# Shaping a minibinder against L-2-amino-thiazoline-4-carboxylic acid hydrolase

The starting design was a 93-residue minibinder that laid its second and third helices against strands and neighbouring loops of L-2-amino-thiazoline-4-carboxylic acid hydrolase from Streptoalloteichus hindustanus.

Target sequence: MAEDTPDPVPTAIRHATERLRRYHRLRALHGASHARELMVREETANQAATLGPLLGADTLATGFARAVPILASLGLVVDFVDVSTGDEDAALELMITCTCLRAAEELGAAEREPVLCDVELAAACRALPVLSAQVLARQTDGRPCCVFRYARRRDANPGVASDPAVDGTHSDQGRGDHDE

Starting binder: MKKLTEEEKDEIIKESVKEFSKALNDLFPDDDDEPFSPPLSFGGGGFPLTKKQVIEMFRDALKIVLEHIEESEDAIDQLADKFMRIVKRAKKQ

Predicted structure:
Amino acid sequence: MAEDTPDPVPTAIRHATERLRRYHRLRALHGASHARELMVREETANQAATLGPLLGADTLATGFARAVPILASLGLVVDFVDVSTGDEDAALELMITCTCLRAAEELGAAEREPVLCDVELAAACRALPVLSAQVLARQTDGRPCCVFRYARRRDANPGVASDPAVDGTHSDQGRGDHDE
Amino acid sequence: MKKLTEEEKDEIIKESVKEFSKALNDLFPDDDDEPFSPPLSFGGGGFPLTKKQVIEMFRDALKIVLEHIEESEDAIDQLADKFMRIVKRAKKQ
Repeated sequence: MAEDTPDPVPTAIRHATERLRRYHRLRALHGASHARELMVREETANQAATLGPLLGADTLATGFARAVPILASLGLVVDFVDVSTGDEDAALELMITCTCLRAAEELGAAEREPVLCDVELAAACRALPVLSAQVLARQTDGRPCCVFRYARRRDANPGVASDPAVDGTHSDQGRGDHDE
Repeated sequence: MKKLTEEEKDEIIKESVKEFSKALNDLFPDDDDEPFSPPLSFGGGGFPLTKKQVIEMFRDALKIVLEHIEESEDAIDQLADKFMRIVKRAKKQ
């Protein structure tokens, strides 16, 4: 960081910029697919630590809403809408602060690749297999805000008994076969 | 998931956006193209958003919400409340 002038860039955007710079370097060395996988692996523990405790709430929307003030303090404008059905506990994340766009802007990059969001969503689902996540809208595609959908089956609320060795082992279990 | 007809969705969107826009204008009577508040310290541009942009965000999000709910009334109210809260936070800064 610059010593003489405080950096006006919010903490979350500074971190996103560093992560995007790292992605570009890894992509140049290993290709996009391998770079993304490395970053998902690195991010998985963070998602377990940050989202895991929130799954204790009765609904995803209630749990995730607890993070809103903390995320705002880091520079992320986000909120959650409960879109649960009889079979699924589901929430939409409404994100106005696209970290991919802001990080690209900070780096002067022409490409608006949504890699940071993709990595975070994939890492969340890897860390917390009870969750599914999907992108419904992206600011990088020109939509007004980003919208992501998280879901879990209602009878899966007690959390996830993860197998710590699942990563890197091709057990047939637990891959997309059980996603809705 | 219970689906609304396209005509029903269009009418809900039109009415909800009209109500949201009215509420937003009542609280923030500035021009539709006037940016809210100075930028926040975080890069989301401190909400260099305009009323017009917030209304478009609400409309787009509402369309998505209506694709995913069985019972629309509560989710629509939640969505309107969330966007209004976002604007109120931006304005206070």

The binder's M57, I64, F83 and I86 covered a largely hydrophobic surface, while its D60 and K82 formed salt bridges with target R143 and D79, respectively. All structures and effects on binding described here were computed, not measured in a laboratory. Each step mutated the best design so far.

## The interface helices and flanking loops

The first step combined F to S at position 42, a loop site touching target G75 and V77, with I to E at position 64, where helix 2 met target L136 and V147. In the prediction, the pair seemed to diminish affinity greatly. No reliable binding arrangement emerged, plausibly because hydrophobic contacts were lost, although neither mutation could be blamed alone.

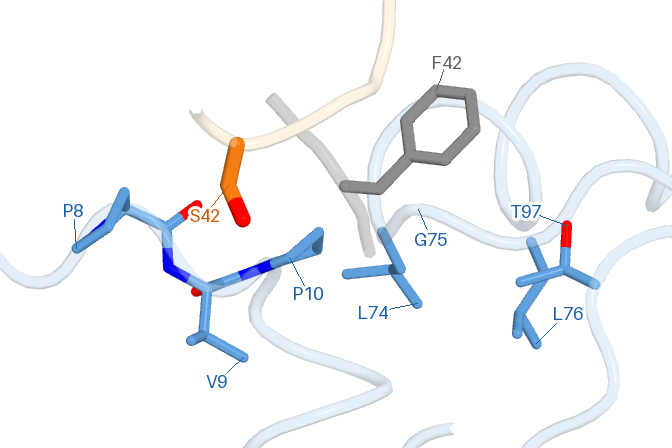
F to S at position 42, overlaid on the earlier pose near target L74, G75 and L76, with the old side chain gray, the new one orange and target residues blue. Throughout, dashed lines are the polar contacts of just the one model drawn; a bond that most other predictions lack is treated as absent in the text.

The next step paired I to K at position 64, again facing target L136 and V147, with E to G at position 70, a loop site without a steady contact. Predicted affinity fell far below that of the best design so far, and the binder could not be placed with confidence. Both charges had now fared poorly at position 64, suggesting a nonpolar preference, though each came with another mutation.

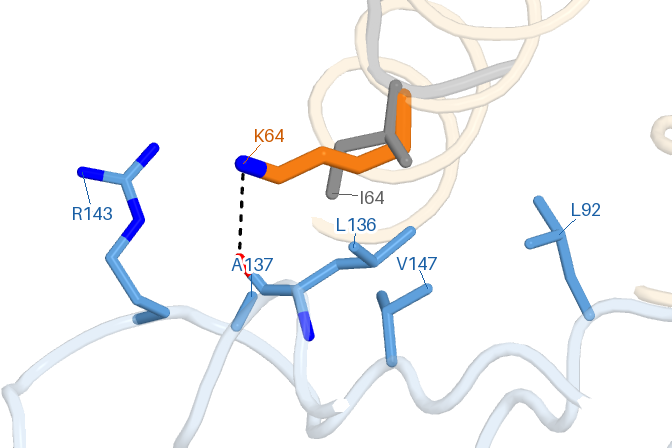
I to K at position 64, near target L92, L136 and V147.

On helix 3, A to R at position 75 enlarged a residue that only grazed target V81. The computed ranking placed it below the best design so far. The arginine hydrogen-bonded to the backbone of target D82, a gain that did not explain the decline.

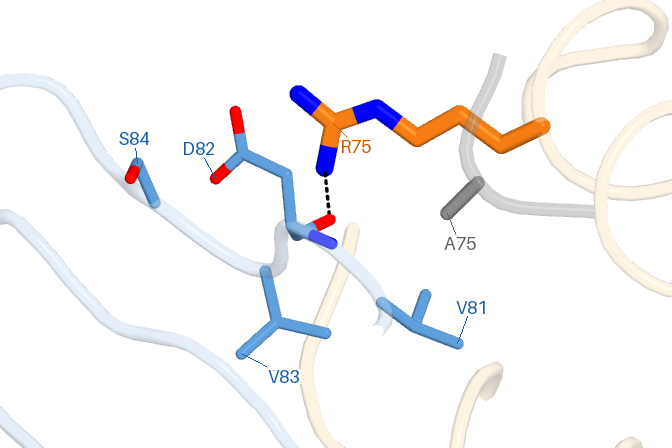
A to R at position 75, near target V81, D82 and V83.

M to Q at position 57 altered a helix 2 residue resting against target I96 and P144. Our model estimated that this sharply diminished binding, and it found no convincing complex. Glutamine approaches methionine in size, so its polar amide was probably the difficulty on this hydrophobic patch.

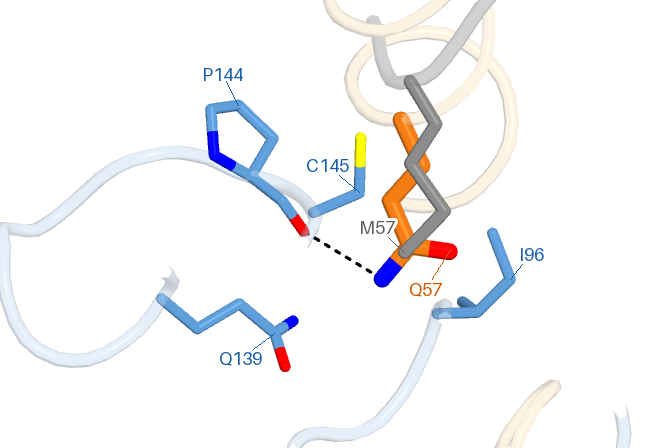
M to Q at position 57, near target I96, P144 and C145.

A to V at position 75, beside target V81, came with K to E at position 82, whose lysine lay against target V81 and paired with target D79. A large impairment was predicted, with no dependable pose. Repulsion between the new glutamate and target D79 was a likely cause, although the valine may have contributed.

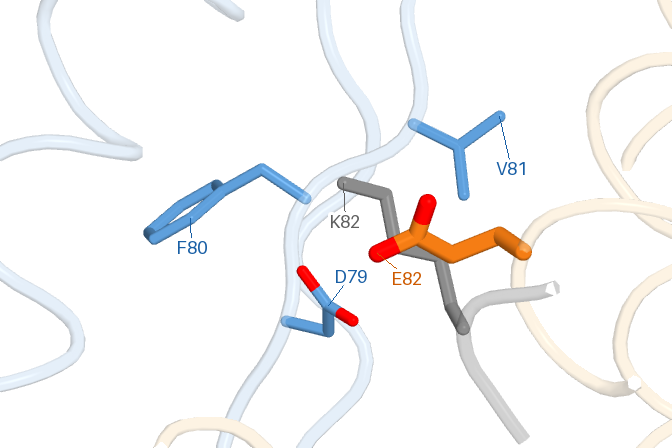
K to E at position 82, near target D79, F80 and V81.

H to E at position 68 changed the end of helix 2, which touched target L136 and R149, while E to T at position 70 changed the loop residue that lacked a steady partner. Together they seemed to lower modelled affinity. The binder shifted, and its E68 formed a salt bridge with target R149 but lost target L136; binder T70 remained unengaged. The charge pair may not have repaid the lost packing.

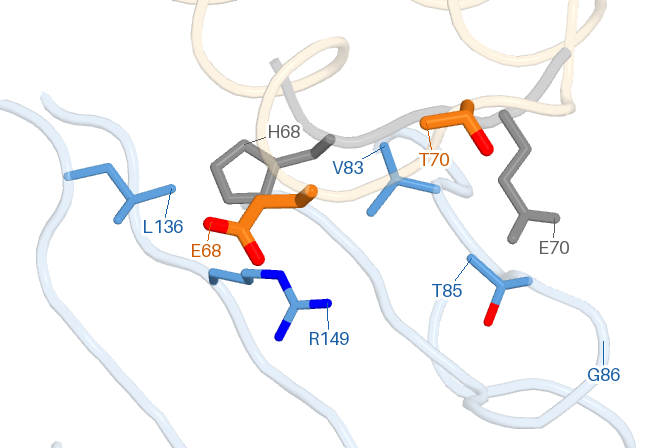
H to E at position 68 and E to T at position 70, near target V83, L136 and R149.

## The surface around target L94 and I96

L to H at position 79 replaced a helix 3 leucine in light contact with target V81 and L94. Relative to the best design so far, predicted affinity decreased. The histidine only brushed target L94, although binder F42, H68 and R89 gained contacts with target I96, V83 and V77, respectively. A polar ring presumably suited these nonpolar surroundings less well.

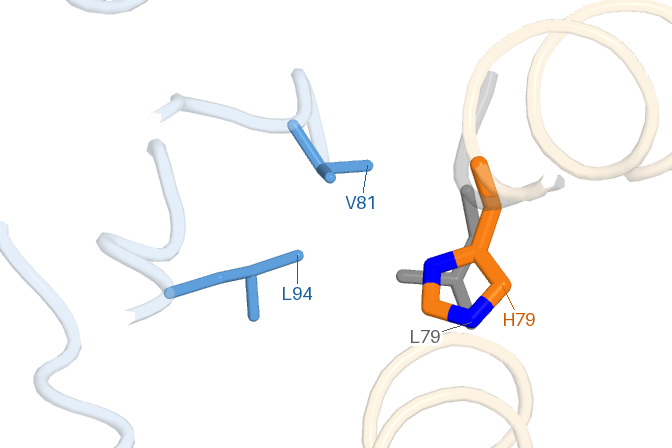
L to H at position 79, near target V81 and L94.

One turn along, F to Y at position 83 added a hydroxyl to the ring lying against target I96. The calculation placed this variant far below the best design so far and yielded no trustworthy pose. The site may have lacked either room or a hydrogen-bond partner for the hydroxyl.

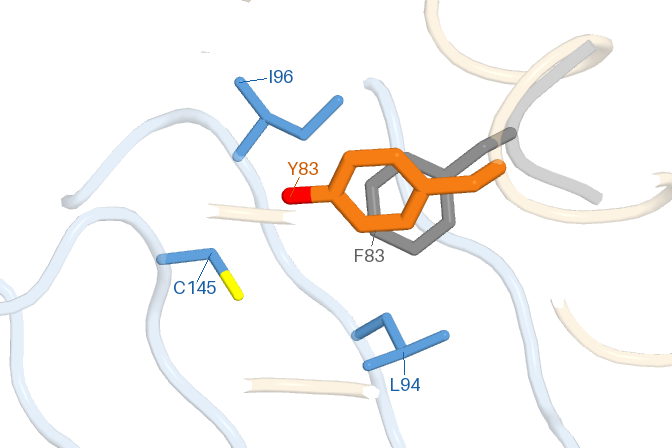
F to Y at position 83, near target L94, I96 and C145.

F to Y at position 83, over target I96, was then combined with F to M at position 42, over target G75 and V77. Our model estimated much weaker binding, and the placement was again uncertain. Since tyrosine alone had produced a similar loss, the step revealed little about methionine.

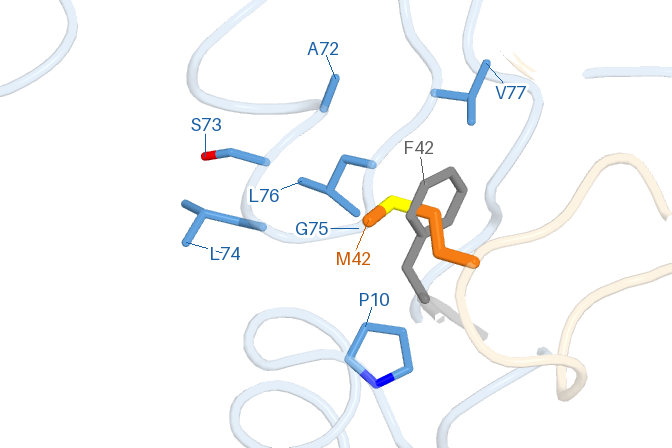
F to M at position 42, overlaid on the earlier pose near target G75, L76 and V77.

## Contacts near target P144, L92 and V77

Two helix 2 mutations followed: E to V at position 56, which skimmed target P144, and V to E at position 65, which skimmed target L92. The prediction pointed to a severe impairment, without a well-defined complex. A carboxylate beside the target's leucine may have been costly, though the two effects were not separated.

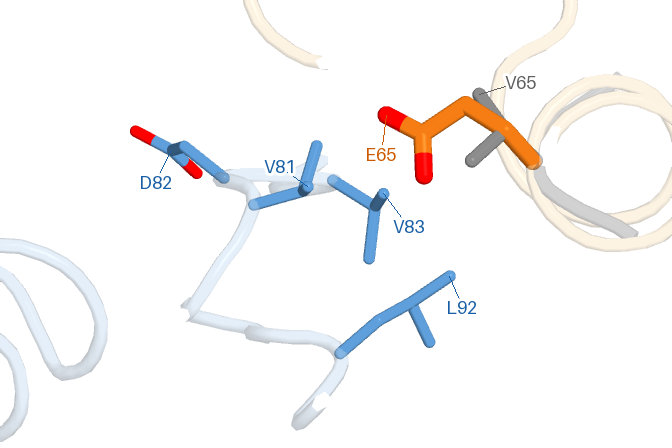
V to E at position 65, overlaid on the earlier pose near target V81, V83 and L92.

E to D at position 56 shortened the side chain near target P144 while keeping its charge. This seemed to enhance predicted affinity, and it was carried forward. The aspartate still made only marginal contact with that proline, while binder F47 gained packing against target T97. The local contacts offered no explanation, so the benefit may have been indirect.

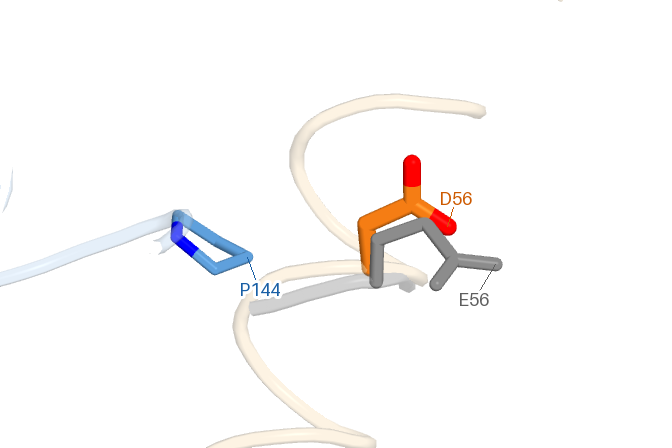
E to D at position 56, near target P144.

On this background, V to L at position 65, at the fringe of target L92, accompanied I to M at position 86, where helix 3 met target V77 and I96. Predicted affinity rose far above that of the best design so far, and both mutations were kept. In a shifted pose, binder L65 lightly touched target V81, V83 and L92, while binder M86 reached target V77, V78, D79, L94 and I96.

Elsewhere, binder F83 gained target L94, and binder R89 formed a hydrogen bond to the backbone of target V78 and a salt bridge with target D79. Binder F42 lost target V77. Flexible, unbranched methionine may have let helix 3 settle more closely, but the credit belonged to the pair.

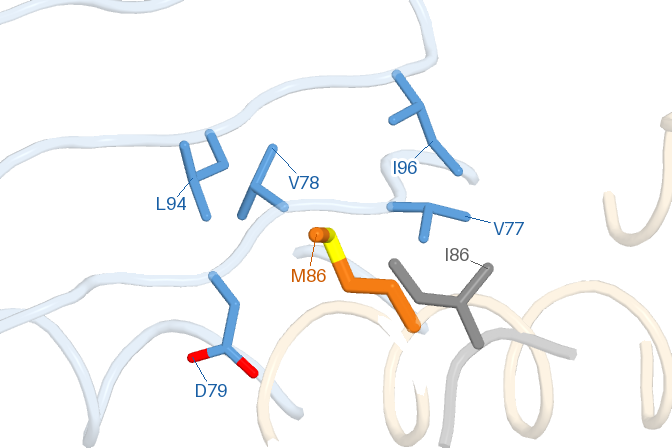
I to M at position 86, near target V77, V78, D79, L94 and I96.

## The rim and its polar contacts

F to W at position 42, now without a steady contact, was tried with Q to F at position 93, whose glutamine hydrogen-bonded to the backbone of target A72. The computed ranking put the variant about level with the best design so far, and it was not adopted. The tryptophan found no lasting partner, while binder F93 lay against target A72, G75 and V77, perhaps offsetting the lost hydrogen bond.

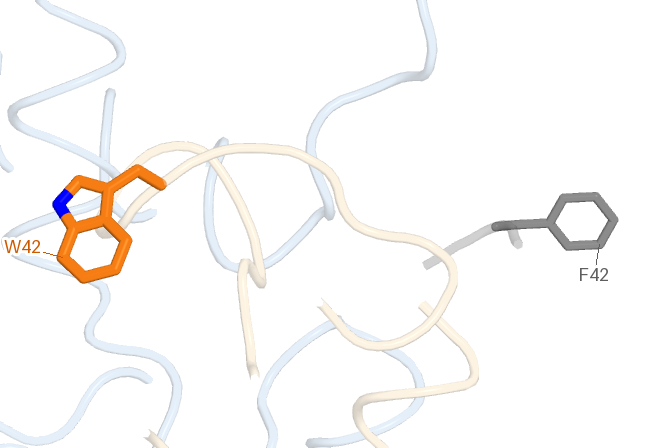
F to W at position 42, with the old binder overlaid on the new pose and no target residue close enough to draw.

D to Q at position 60 neutralised the residue that paired with target R143 and touched target P144; alongside it, H to L at position 68 replaced the ring against target L136 and R149. Our model estimated essentially unchanged binding, and neither was retained. Binder Q60 hydrogen-bonded to target R143 and the backbone of target C145, while binder L68 met target L92 and R149. These contacts plausibly substituted for those lost.

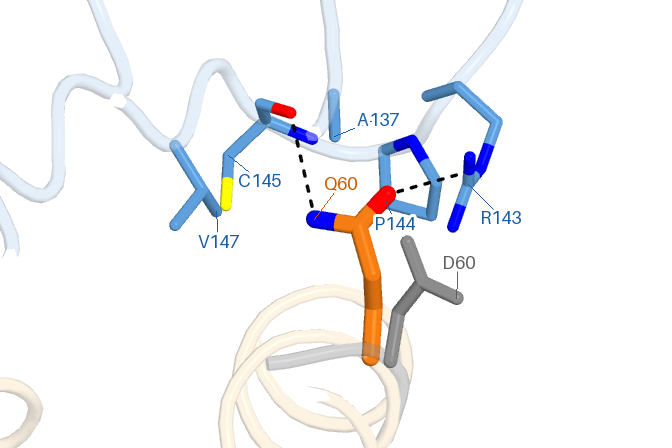
D to Q at position 60, near target R143, P144 and C145.

A to R at position 75, still grazing target V81, was then revisited. This time the prediction was a probable wash, and alanine stayed. The arginine engaged target D82 through packing, a backbone hydrogen bond and a salt bridge, and binder K82 bonded to the backbone of target F80. Binder Q78, however, lost target V81 and D82, suggesting an even exchange.

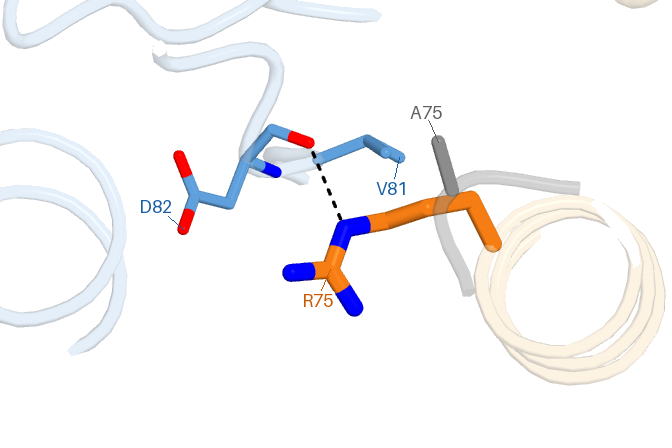
A to R at position 75, near target V81 and D82.

F to W at position 42, the disengaged loop site, was also paired with D to R at position 56, which by now rested on target P144. The pair seemed to leave modelled affinity intact and was not carried forward. Binder W42 reached target T97 and R102, and binder R56 kept the proline contact, suggesting that negative charge there was not essential in this background.

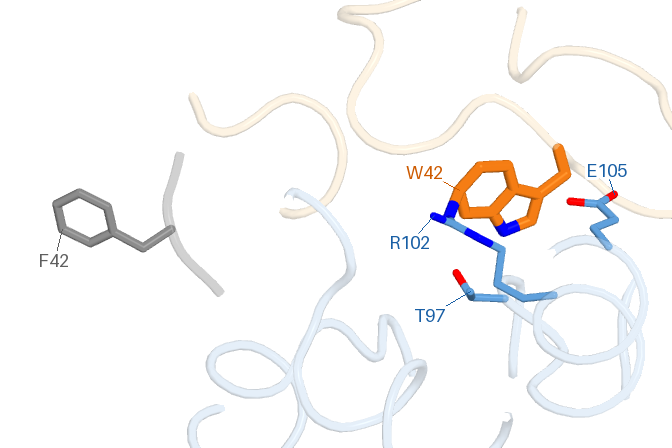
F to W at position 42, with the old binder overlaid on the new pose near target T97, R102 and E105.

## The interface as a whole

The best design overall carried E to D at position 56, V to L at position 65 and I to M at position 86. It had a confidently modelled interface and was predicted to bind far better than the start.

Final binder: MKKLTEEEKDEIIKESVKEFSKALNDLFPDDDDEPFSPPLSFGGGGFPLTKKQVIDMFRDALKILLEHIEESEDAIDQLADKFMRMVKRAKKQ

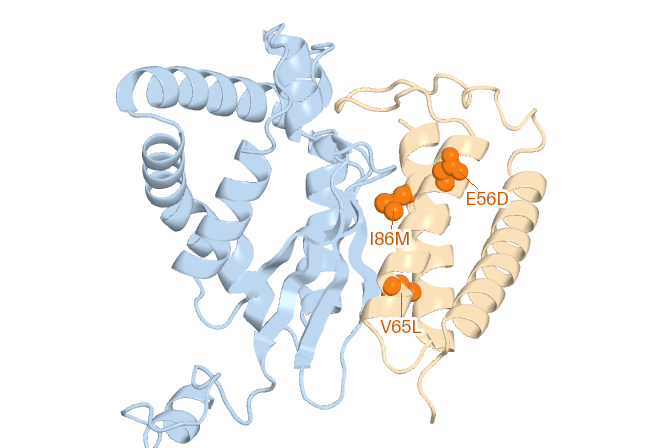
The final complex, with the target pale blue, the binder pale orange and side chains that differ from the start as orange spheres.

The predictions favoured a nonpolar centre: binder M57 against target I96 and P144, binder I64 against target L136 and V147, and binder L79 and F83 against target L94. They also favoured leucine at binder position 65 together with methionine at 86, and aspartate over glutamate at 56. Around this centre, the binder's positive K82 and R89 complemented target D79, while binder position 60 offered target R143 an acid or a hydrogen-bonding amide.

The predictions argued against added polarity at binder positions 57, 79 and 83. Less certainly, because the mutations came in pairs, they disfavoured either charge at 64 and glutamate at 65, 68 or 82. Variants with extra rim contacts from binder positions 42, 75 or 93 brought no expected gain.